Target: type II toxin-antitoxin system RelE/ParE family toxin, from unclassified Aureispira.

Target sequence: MAKVTVKYSTRALNDLEEIEEYYNQYPSSKQMGQIFQQVEGLKVQPLRGRPIPELKDDKNIRHVNAGNYRVIYHVIAEYLLMILRVFHVRRQLNPNDDLDFNN
Starting binder sequence: DVEELQAQANDLAEEAKEAAAATDVPEIEELYQQMLSVGLKYIVAWNKIPVGENPELARRVSDGHSELTKRLLDVLDLIEELQQ

This is the structural model for those sequences.
Amino acid sequence: MAKVTVKYSTRALNDLEEIEEYYNQYPSSKQMGQIFQQVEGLKVQPLRGRPIPELKDDKNIRHVNAGNYRVIYHVIAEYLLMILRVFHVRRQLNPNDDLDFNN
Amino acid sequence: DVEELQAQANDLAEEAKEAAAATDVPEIEELYQQMLSVGLKYIVAWNKIPVGENPELARRVSDGHSELTKRLLDVLDLIEELQQ
């Protein structure tokens, strides 16, 4: 049963749009499917990811890898998580600049 | 409109199944790309729905998102199967 509601921040939606636009050039790419599959897994196991190393003191800001991307998410409550960003694994995350916990 | 986007995704998924039966890999790949575009528009529209005051709406939104994801992954599986 889907137990956890997933919401996306505005920046996460923009991230996904940029990724989709990039992979329009590669029509057989599995990358977007892998991202959506990981998000489905989080609905069942919201704590399966690990706390992001950039914010080790906050166990509720976590990530999972989906192919070449990190899905960074915030476990807000037992029933709610927010996808904060979807970054390429090579991109360095700066929490002060890259994370916005409001919508 | 999320209902129309869901219907578009369902129609594209059915077309992908027909293309798979015909082993038309380029057609399936094109339909997959169209489904990705519809899927992102659906997620954007879905994300705006205020579900916090209505538990039934929250459940429907989450189930709809899961259904769209399943259809997308099913088409991806068809592509992988035909490329083997």

Nothing here is measured in a lab: the structures are computed, and each effect is called from a model's own judgement of the predicted interface.

How would you characterise the impact of W46->F on the bound state? W46 sits in helix 2 of the starting binder, near the target's K7 but with little real contact.

Result: The bound state is predicted to be stabilised, so F46 is carried forward. F46 packs against the target's T5 and K7, and its backbone hydrogen-bonds to K7. The binder's S62 loses a backbone hydrogen bond to the target's K43. A likely reason is that the smaller aromatic ring fits this spot more closely.

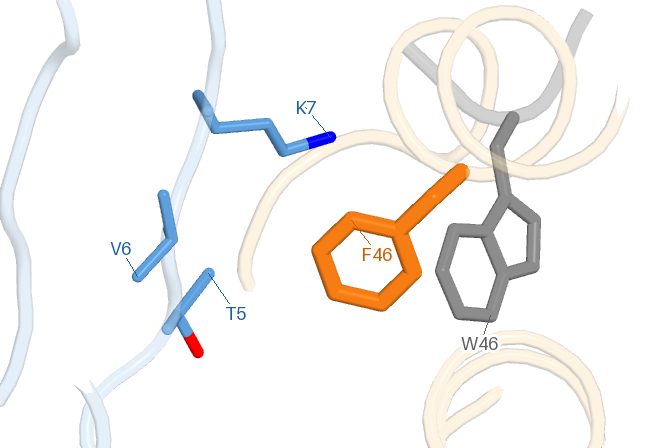
Close-up of W46->F, with the old side chain in gray, the new one in orange and the target's T5, V6 and K7 in blue. Dashes in these pictures mark polar contacts in a single prediction; the text counts only contacts that most of the models share.

Does the L36->N variant represent an improvement in binding to the target? In the best design so far, L36 lies in helix 2 and packs on the target's M32.

Result: No, a predicted regression; L36 stays. N36 still touches M32, but nearby hydrogen bonds from the binder's E29 and Y32 to the target's S28 and S29 disappear. The probable cause is polarity: an amide is a poorer partner for methionine than a greasy side chain.

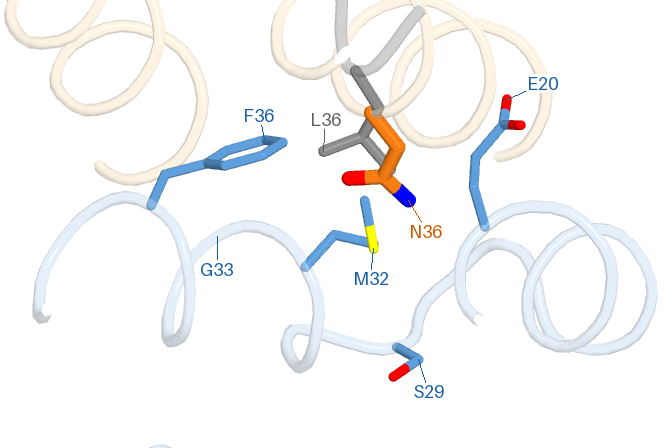
Close-up of L36->N, with the target's E20, S29, M32, G33 and F36.

Rate S62->D/L76->Y as positive, negative, or null for affinity. Both positions are in helix 3. S62 is close to the target's K43 without a firm contact, while L76 packs on the target's K30.

Result: Positive, most likely, by prediction; both changes are carried forward. D62 forms salt bridges with the target's K3 and K43. Y76 packs on S28, S29 and K30 and hydrogen-bonds to the backbone of S28. The binder's E80 gives up its salt bridge with K30. An acid facing two lysines is a sensible match, but the pair was tested together, so neither change can claim the gain.

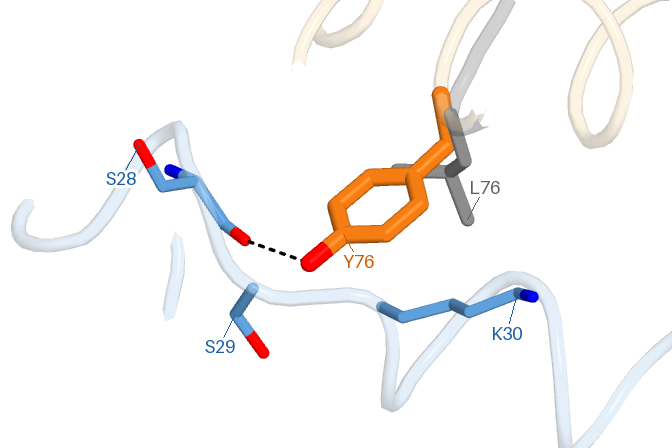
Close-up of L76->Y, with the target's S28, S29 and K30.

Can you tell me whether D77->Q improves or worsens binding to the target? D77, in helix 3, comes near the target's K30 but makes only slight contact.

Result: Neither; it looks neutral in the model, and D77 stays. Q77 has no steady contact with the target. Elsewhere, the binder's L40 gains packing on M32 while L73 loses packing on G33. With so little contact to begin with, there is probably little to lose.

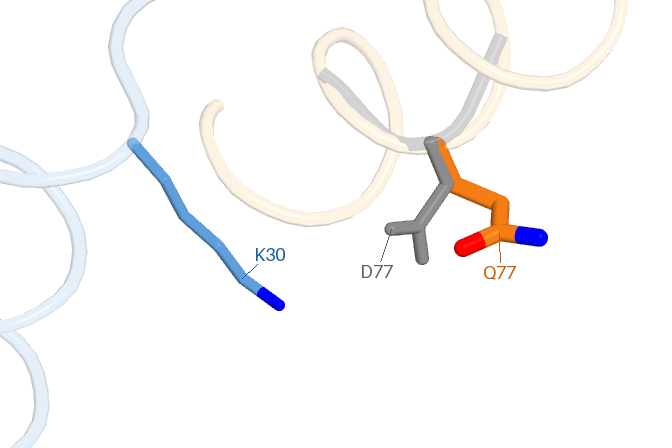
Close-up of D77->Q, with the target's K30.

If we introduced Y76->H/Q83->N, should we expect the binder to improve? Both residues are in helix 3. Y76 packs on the target's S28, S29 and K30 and hydrogen-bonds to the backbone of S28; Q83 only grazes S28.

Result: No, expect no meaningful change, according to the prediction; Y76 and Q83 stay. H76 hydrogen-bonds to the backbones of S28 and K30 and packs on K30, while N83 still only grazes S28. Histidine, also aromatic and polar, may stand in for tyrosine here, though the paired change leaves that unproven.

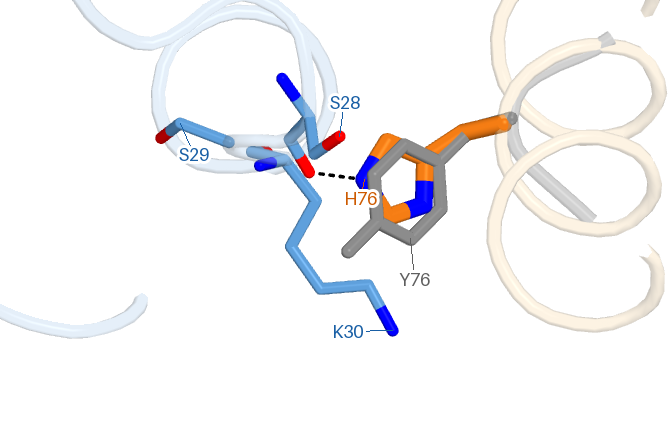
Close-up of Y76->H, with the target's S28, S29 and K30.

How would you characterise the impact of E29->Q on the bound state? E29, in helix 2, packs on the target's P27 and hydrogen-bonds to S28.

Result: The bound state is predicted to be stabilised, and Q29 is carried forward. Q29 keeps P27 but loses the bond to S28. Around it, the binder's Y32 now packs on S28 and Q33 hydrogen-bonds to the backbone of Y26, while Y76 loses its bond to the backbone of S28. The contacts are mixed and do not clearly explain the gain.

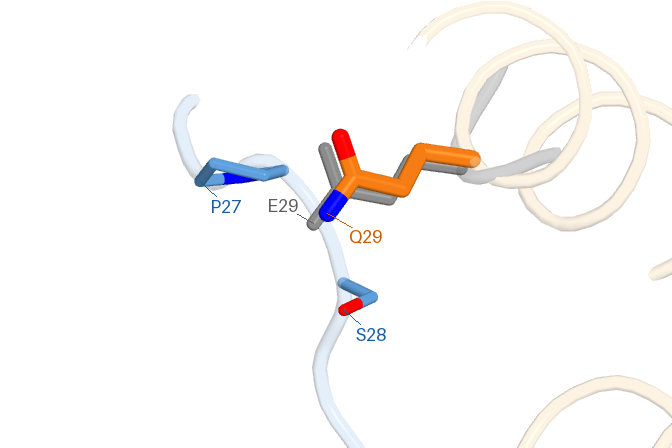
Close-up of E29->Q, with the target's P27 and S28.

Does the L36->M/I43->A variant represent an improvement in binding to the target? Both residues are in helix 2. L36 packs on the target's M32, and I43 packs on Y8 and F36.

Result: No, a predicted regression; L36 and I43 stay. M36 still packs on M32, but A43 reaches only Y8, and the binder's L40 also loses F36. Alanine is probably too small to fill isoleucine's place, although the two changes are not separated.

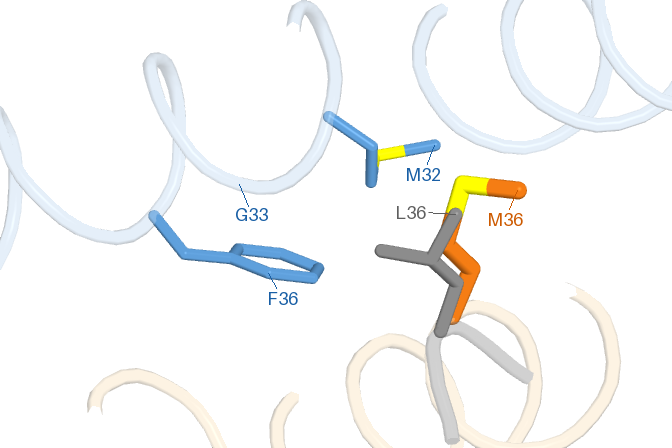
Close-up of L36->M, with the target's M32, G33 and F36.

Rate Q29->L as positive, negative, or null for affinity. In the best design so far, Q29 packs on the target's P27.

Result: Negative, most likely, by prediction; Q29 stays. L29 packs on both P27 and S28, yet the binder's Y32 loses its hydrogen bond to the backbone of S29, and Q33 loses its bond to the backbone of Y26. The extra greasy contact seemingly does not pay for those polar losses.

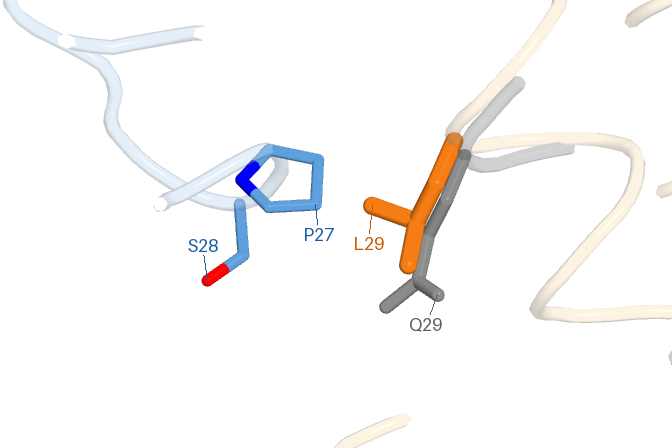
Close-up of Q29->L, with the target's P27 and S28.

Can you tell me whether G39->I/Y76->W improves or worsens binding to the target? G39, in helix 2, lies beside the target's F36 with hardly any contact. Y76, in helix 3, now packs on S29 and K30.

Result: Worsens it, by prediction; G39 and Y76 stay. I39 packs on F36 and W76 packs on S28, S29 and K30, so both gain contact. However, the binder's Y32 and Q33 lose hydrogen bonds to the backbones of S29 and Y26. Added bulk may disturb that neighbouring network, but which change is responsible is unknown.

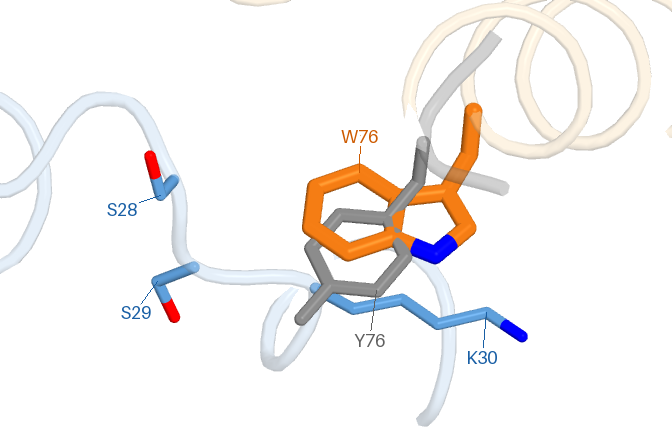
Close-up of Y76->W, with the target's S28, S29 and K30.

If we introduced Q29->E/I43->S, should we expect the binder to improve? Both sit in helix 2: Q29 packs on the target's P27, and I43 packs on Y8 and F36.

Result: No, expect a decline, and a large one in the prediction; Q29 and I43 stay. E29 packs on P27 and hydrogen-bonds to S28, while S43 keeps Y8 but loses F36. Serine is small and polar, a likely mismatch for an aromatic neighbour, though the paired change does not isolate its share.

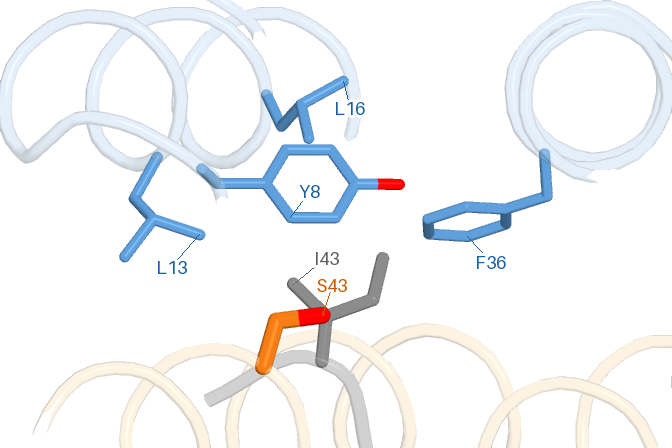
Close-up of I43->S, with the target's Y8, L13, L16 and F36.

How would you characterise the impact of Q33->F on the bound state? Q33, in helix 2, hydrogen-bonds to the backbones of the target's Y26 and P27.

Result: The bound state is predicted to be destabilised; Q33 stays. F33 packs on the target's N24 instead, and both hydrogen bonds are gone. Phenylalanine's side chain cannot form such bonds, which is the likely reason.

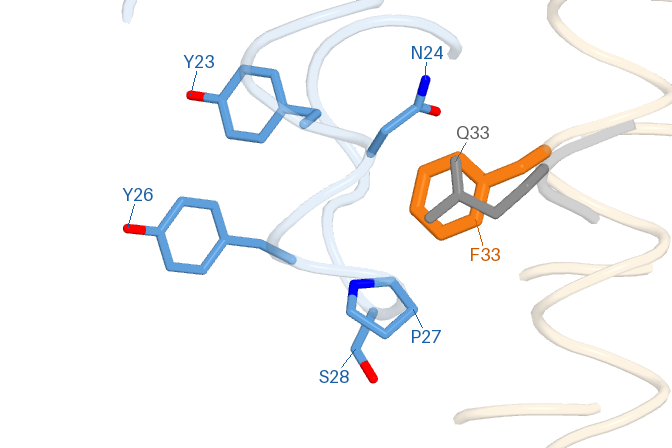
Close-up of Q33->F, with the target's Y23, N24, Y26, P27 and S28.

Does the H65->I/T69->F variant represent an improvement in binding to the target? Both residues are in helix 3. H65 packs on the target's F36 and hydrogen-bonds to E40; T69 packs on F36.

Result: No, a large predicted regression; H65 and T69 stay. I65 makes only faint contact with E40 and K43, while F69 packs on F36 and E40. Isoleucine cannot replace histidine's hydrogen bond, a plausible part of the loss, but the changes came together.

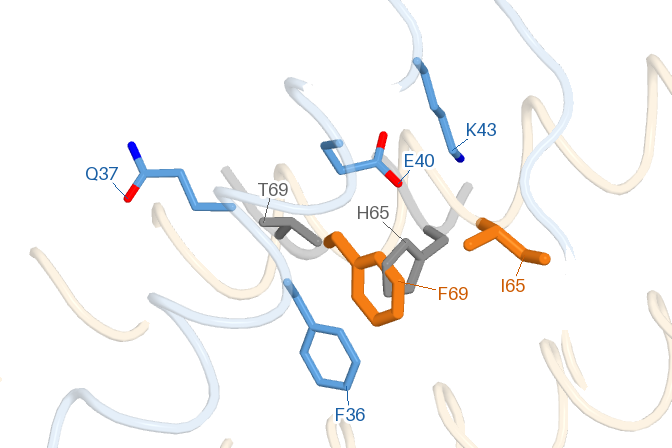
Close-up of H65->I and T69->F, with the target's F36, Q37, E40 and K43.

Rate L36->I as positive, negative, or null for affinity. L36 packs on the target's M32 from helix 2.

Result: Null, most likely, by prediction; L36 stays. I36 also packs on M32, while hydrogen bonds from the binder's Q29 and Q33 shift among the target's loop residues. The two side chains are similarly sized and equally greasy, which probably explains the tie.

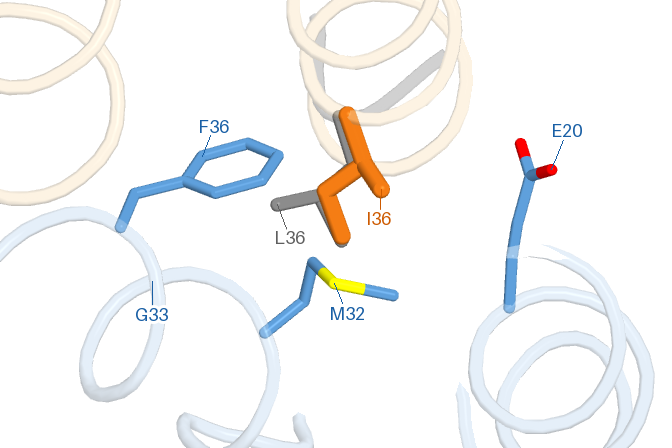
Close-up of L36->I, with the target's E20, M32, G33 and F36.

Can you tell me whether I79->V improves or worsens binding to the target? I79, in helix 3, only brushes the target's S28.

Result: Worsens it, by prediction; I79 stays. V79 has no steady target contact, and the binder's Y32 and Q33 lose hydrogen bonds to the backbones of S29 and Y26. Why so small a trim should have this effect is not clear from the contacts.

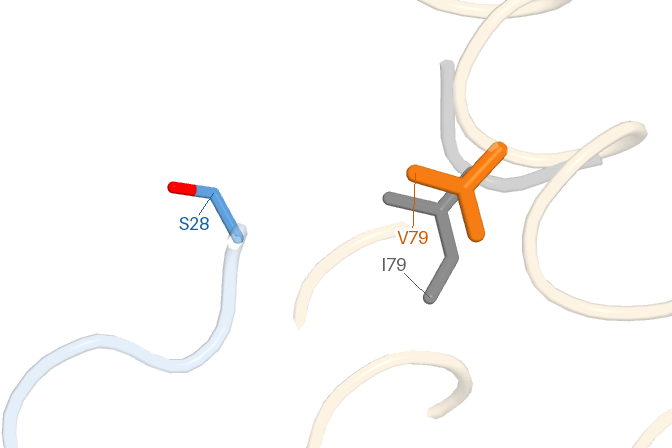
Close-up of I79->V, with the target's S28.

If we introduced N47->Y/L73->S, should we expect the binder to improve? N47, in helix 2, packs on the target's Y8 and hydrogen-bonds to its backbone, while N47's own backbone bonds to K7. L73, in helix 3, packs on G33 and Q37.

Result: No, expect a decline, predicted to be large; N47 and L73 stay. Y47 packs on V6 and Y8 without those hydrogen bonds, and S73 hardly meets Q37. Lost polar contact at one site and lost greasy bulk at the other may both matter; their shares are unknown.

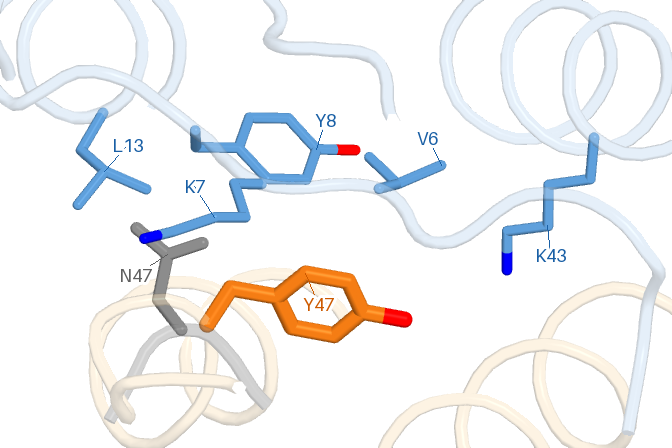
Close-up of N47->Y, with the target's V6, K7, Y8, L13 and K43.

How would you characterise the impact of D62->P on the bound state? D62, in helix 3, forms a salt bridge with the target's K43.

Result: The bound state is predicted to be strongly destabilised; D62 stays. P62 has no steady target contact, and nearby the binder's D63 loses its salt bridge with K3 and S66 its hydrogen bond to K43. Proline carries no charge to pair with lysine, a likely contributor.

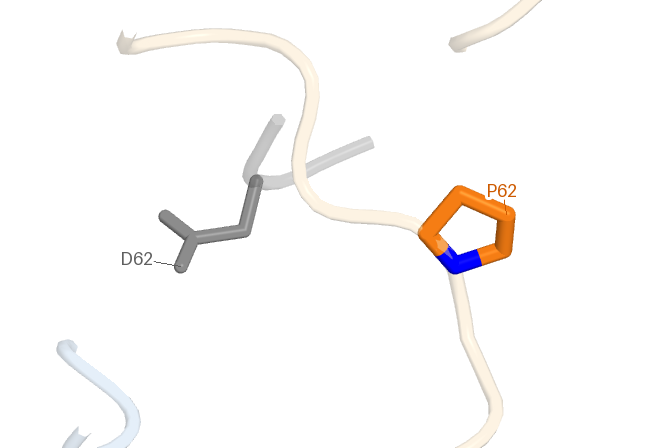
Close-up of D62->P, with the old binder laid onto the new pose and no target residue close enough to be drawn.

Does the I49->D/T69->L variant represent an improvement in binding to the target? I49 lies in the loop after helix 2, where its backbone hydrogen-bonds to the target's K7. T69, in helix 3, packs on F36.

Result: No, a large predicted regression; I49 and T69 stay. The model does not settle on a trustworthy bound arrangement, so there are no new contacts to read, and neither change can be singled out as the cause.

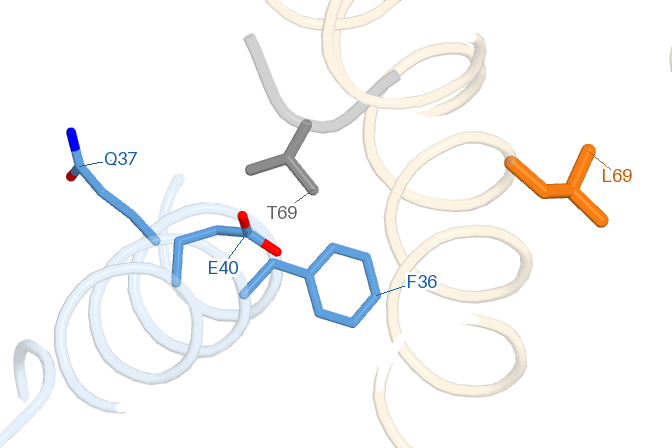
Close-up of T69->L, with the variant laid onto the earlier design's pose and the target's F36, Q37 and E40.

Rate Q29->I/F46->Y as positive, negative, or null for affinity. Both are in helix 2. Q29 packs on the target's P27; F46 packs on T5 and K7, with a backbone hydrogen bond to K7.

Result: Negative, most likely, by prediction; Q29 and F46 stay. I29 still packs on P27, and Y46 keeps all of F46's contacts. The binder's Q33, however, loses its hydrogen bonds to the backbones of Y26 and P27. A greasy residue at 29 may again suit this polar loop poorly, but the pair leaves this open.

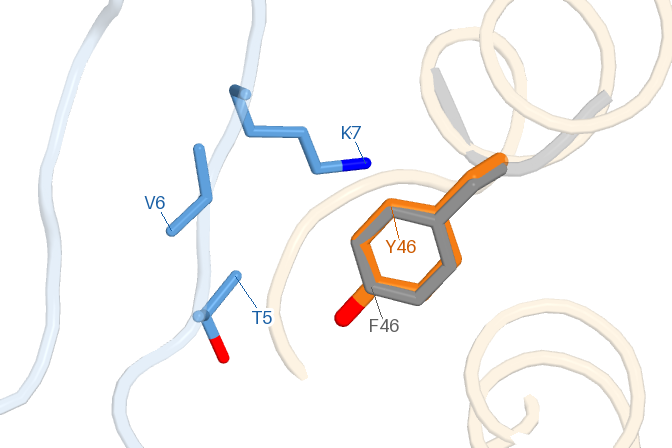
Close-up of F46->Y, with the target's T5, V6 and K7.

Which design is the overall best? It is the one carrying W46->F, S62->D/L76->Y and E29->Q, and it is predicted to bind far better than the starting design.

Final binder sequence: DVEELQAQANDLAEEAKEAAAATDVPEIQELYQQMLSVGLKYIVAFNKIPVGENPELARRVDDGHSELTKRLLDVYDLIEELQQ

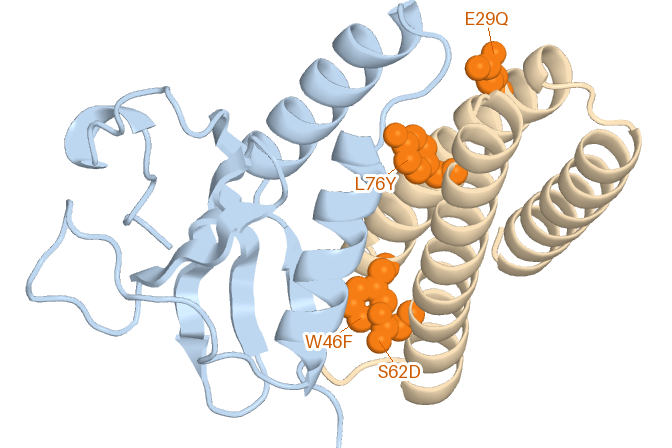
The whole final complex, with the target in pale blue, the binder in pale orange and the side chains that differ from the start as orange spheres.

What does this target want from a binder? The predictions favor three kinds of contact. Against the target's M32, Y8 and F36, they favor greasy side chains: leucine or isoleucine at 36, and probably isoleucine at 43, where alanine and serine appear only in losing pairs. At the loop from Y26 to S29, they favor glutamine at 29 over glutamate or leucine, and glutamine at 33, whose hydrogen bonds phenylalanine cannot replace. Y76 also serves this region; histidine looks tolerable there, though tested only in a pair. Near the basic K3 and K43, they favor an acid at 62 and disfavor proline.

Phenylalanine beats tryptophan at 46, while tyrosine there remains unresolved. Keeping H65, T69, N47, L73 and I49 looks prudent, since the changes there fall in pairs with large predicted losses, but no single culprit is known. I79 also seems worth keeping, for reasons the contacts do not show, whereas 77 tolerates a swap. Above all, the predictions warn against adding bulk for its own sake: several variants gain packing yet lose hydrogen bonds to the loop, and come out worse.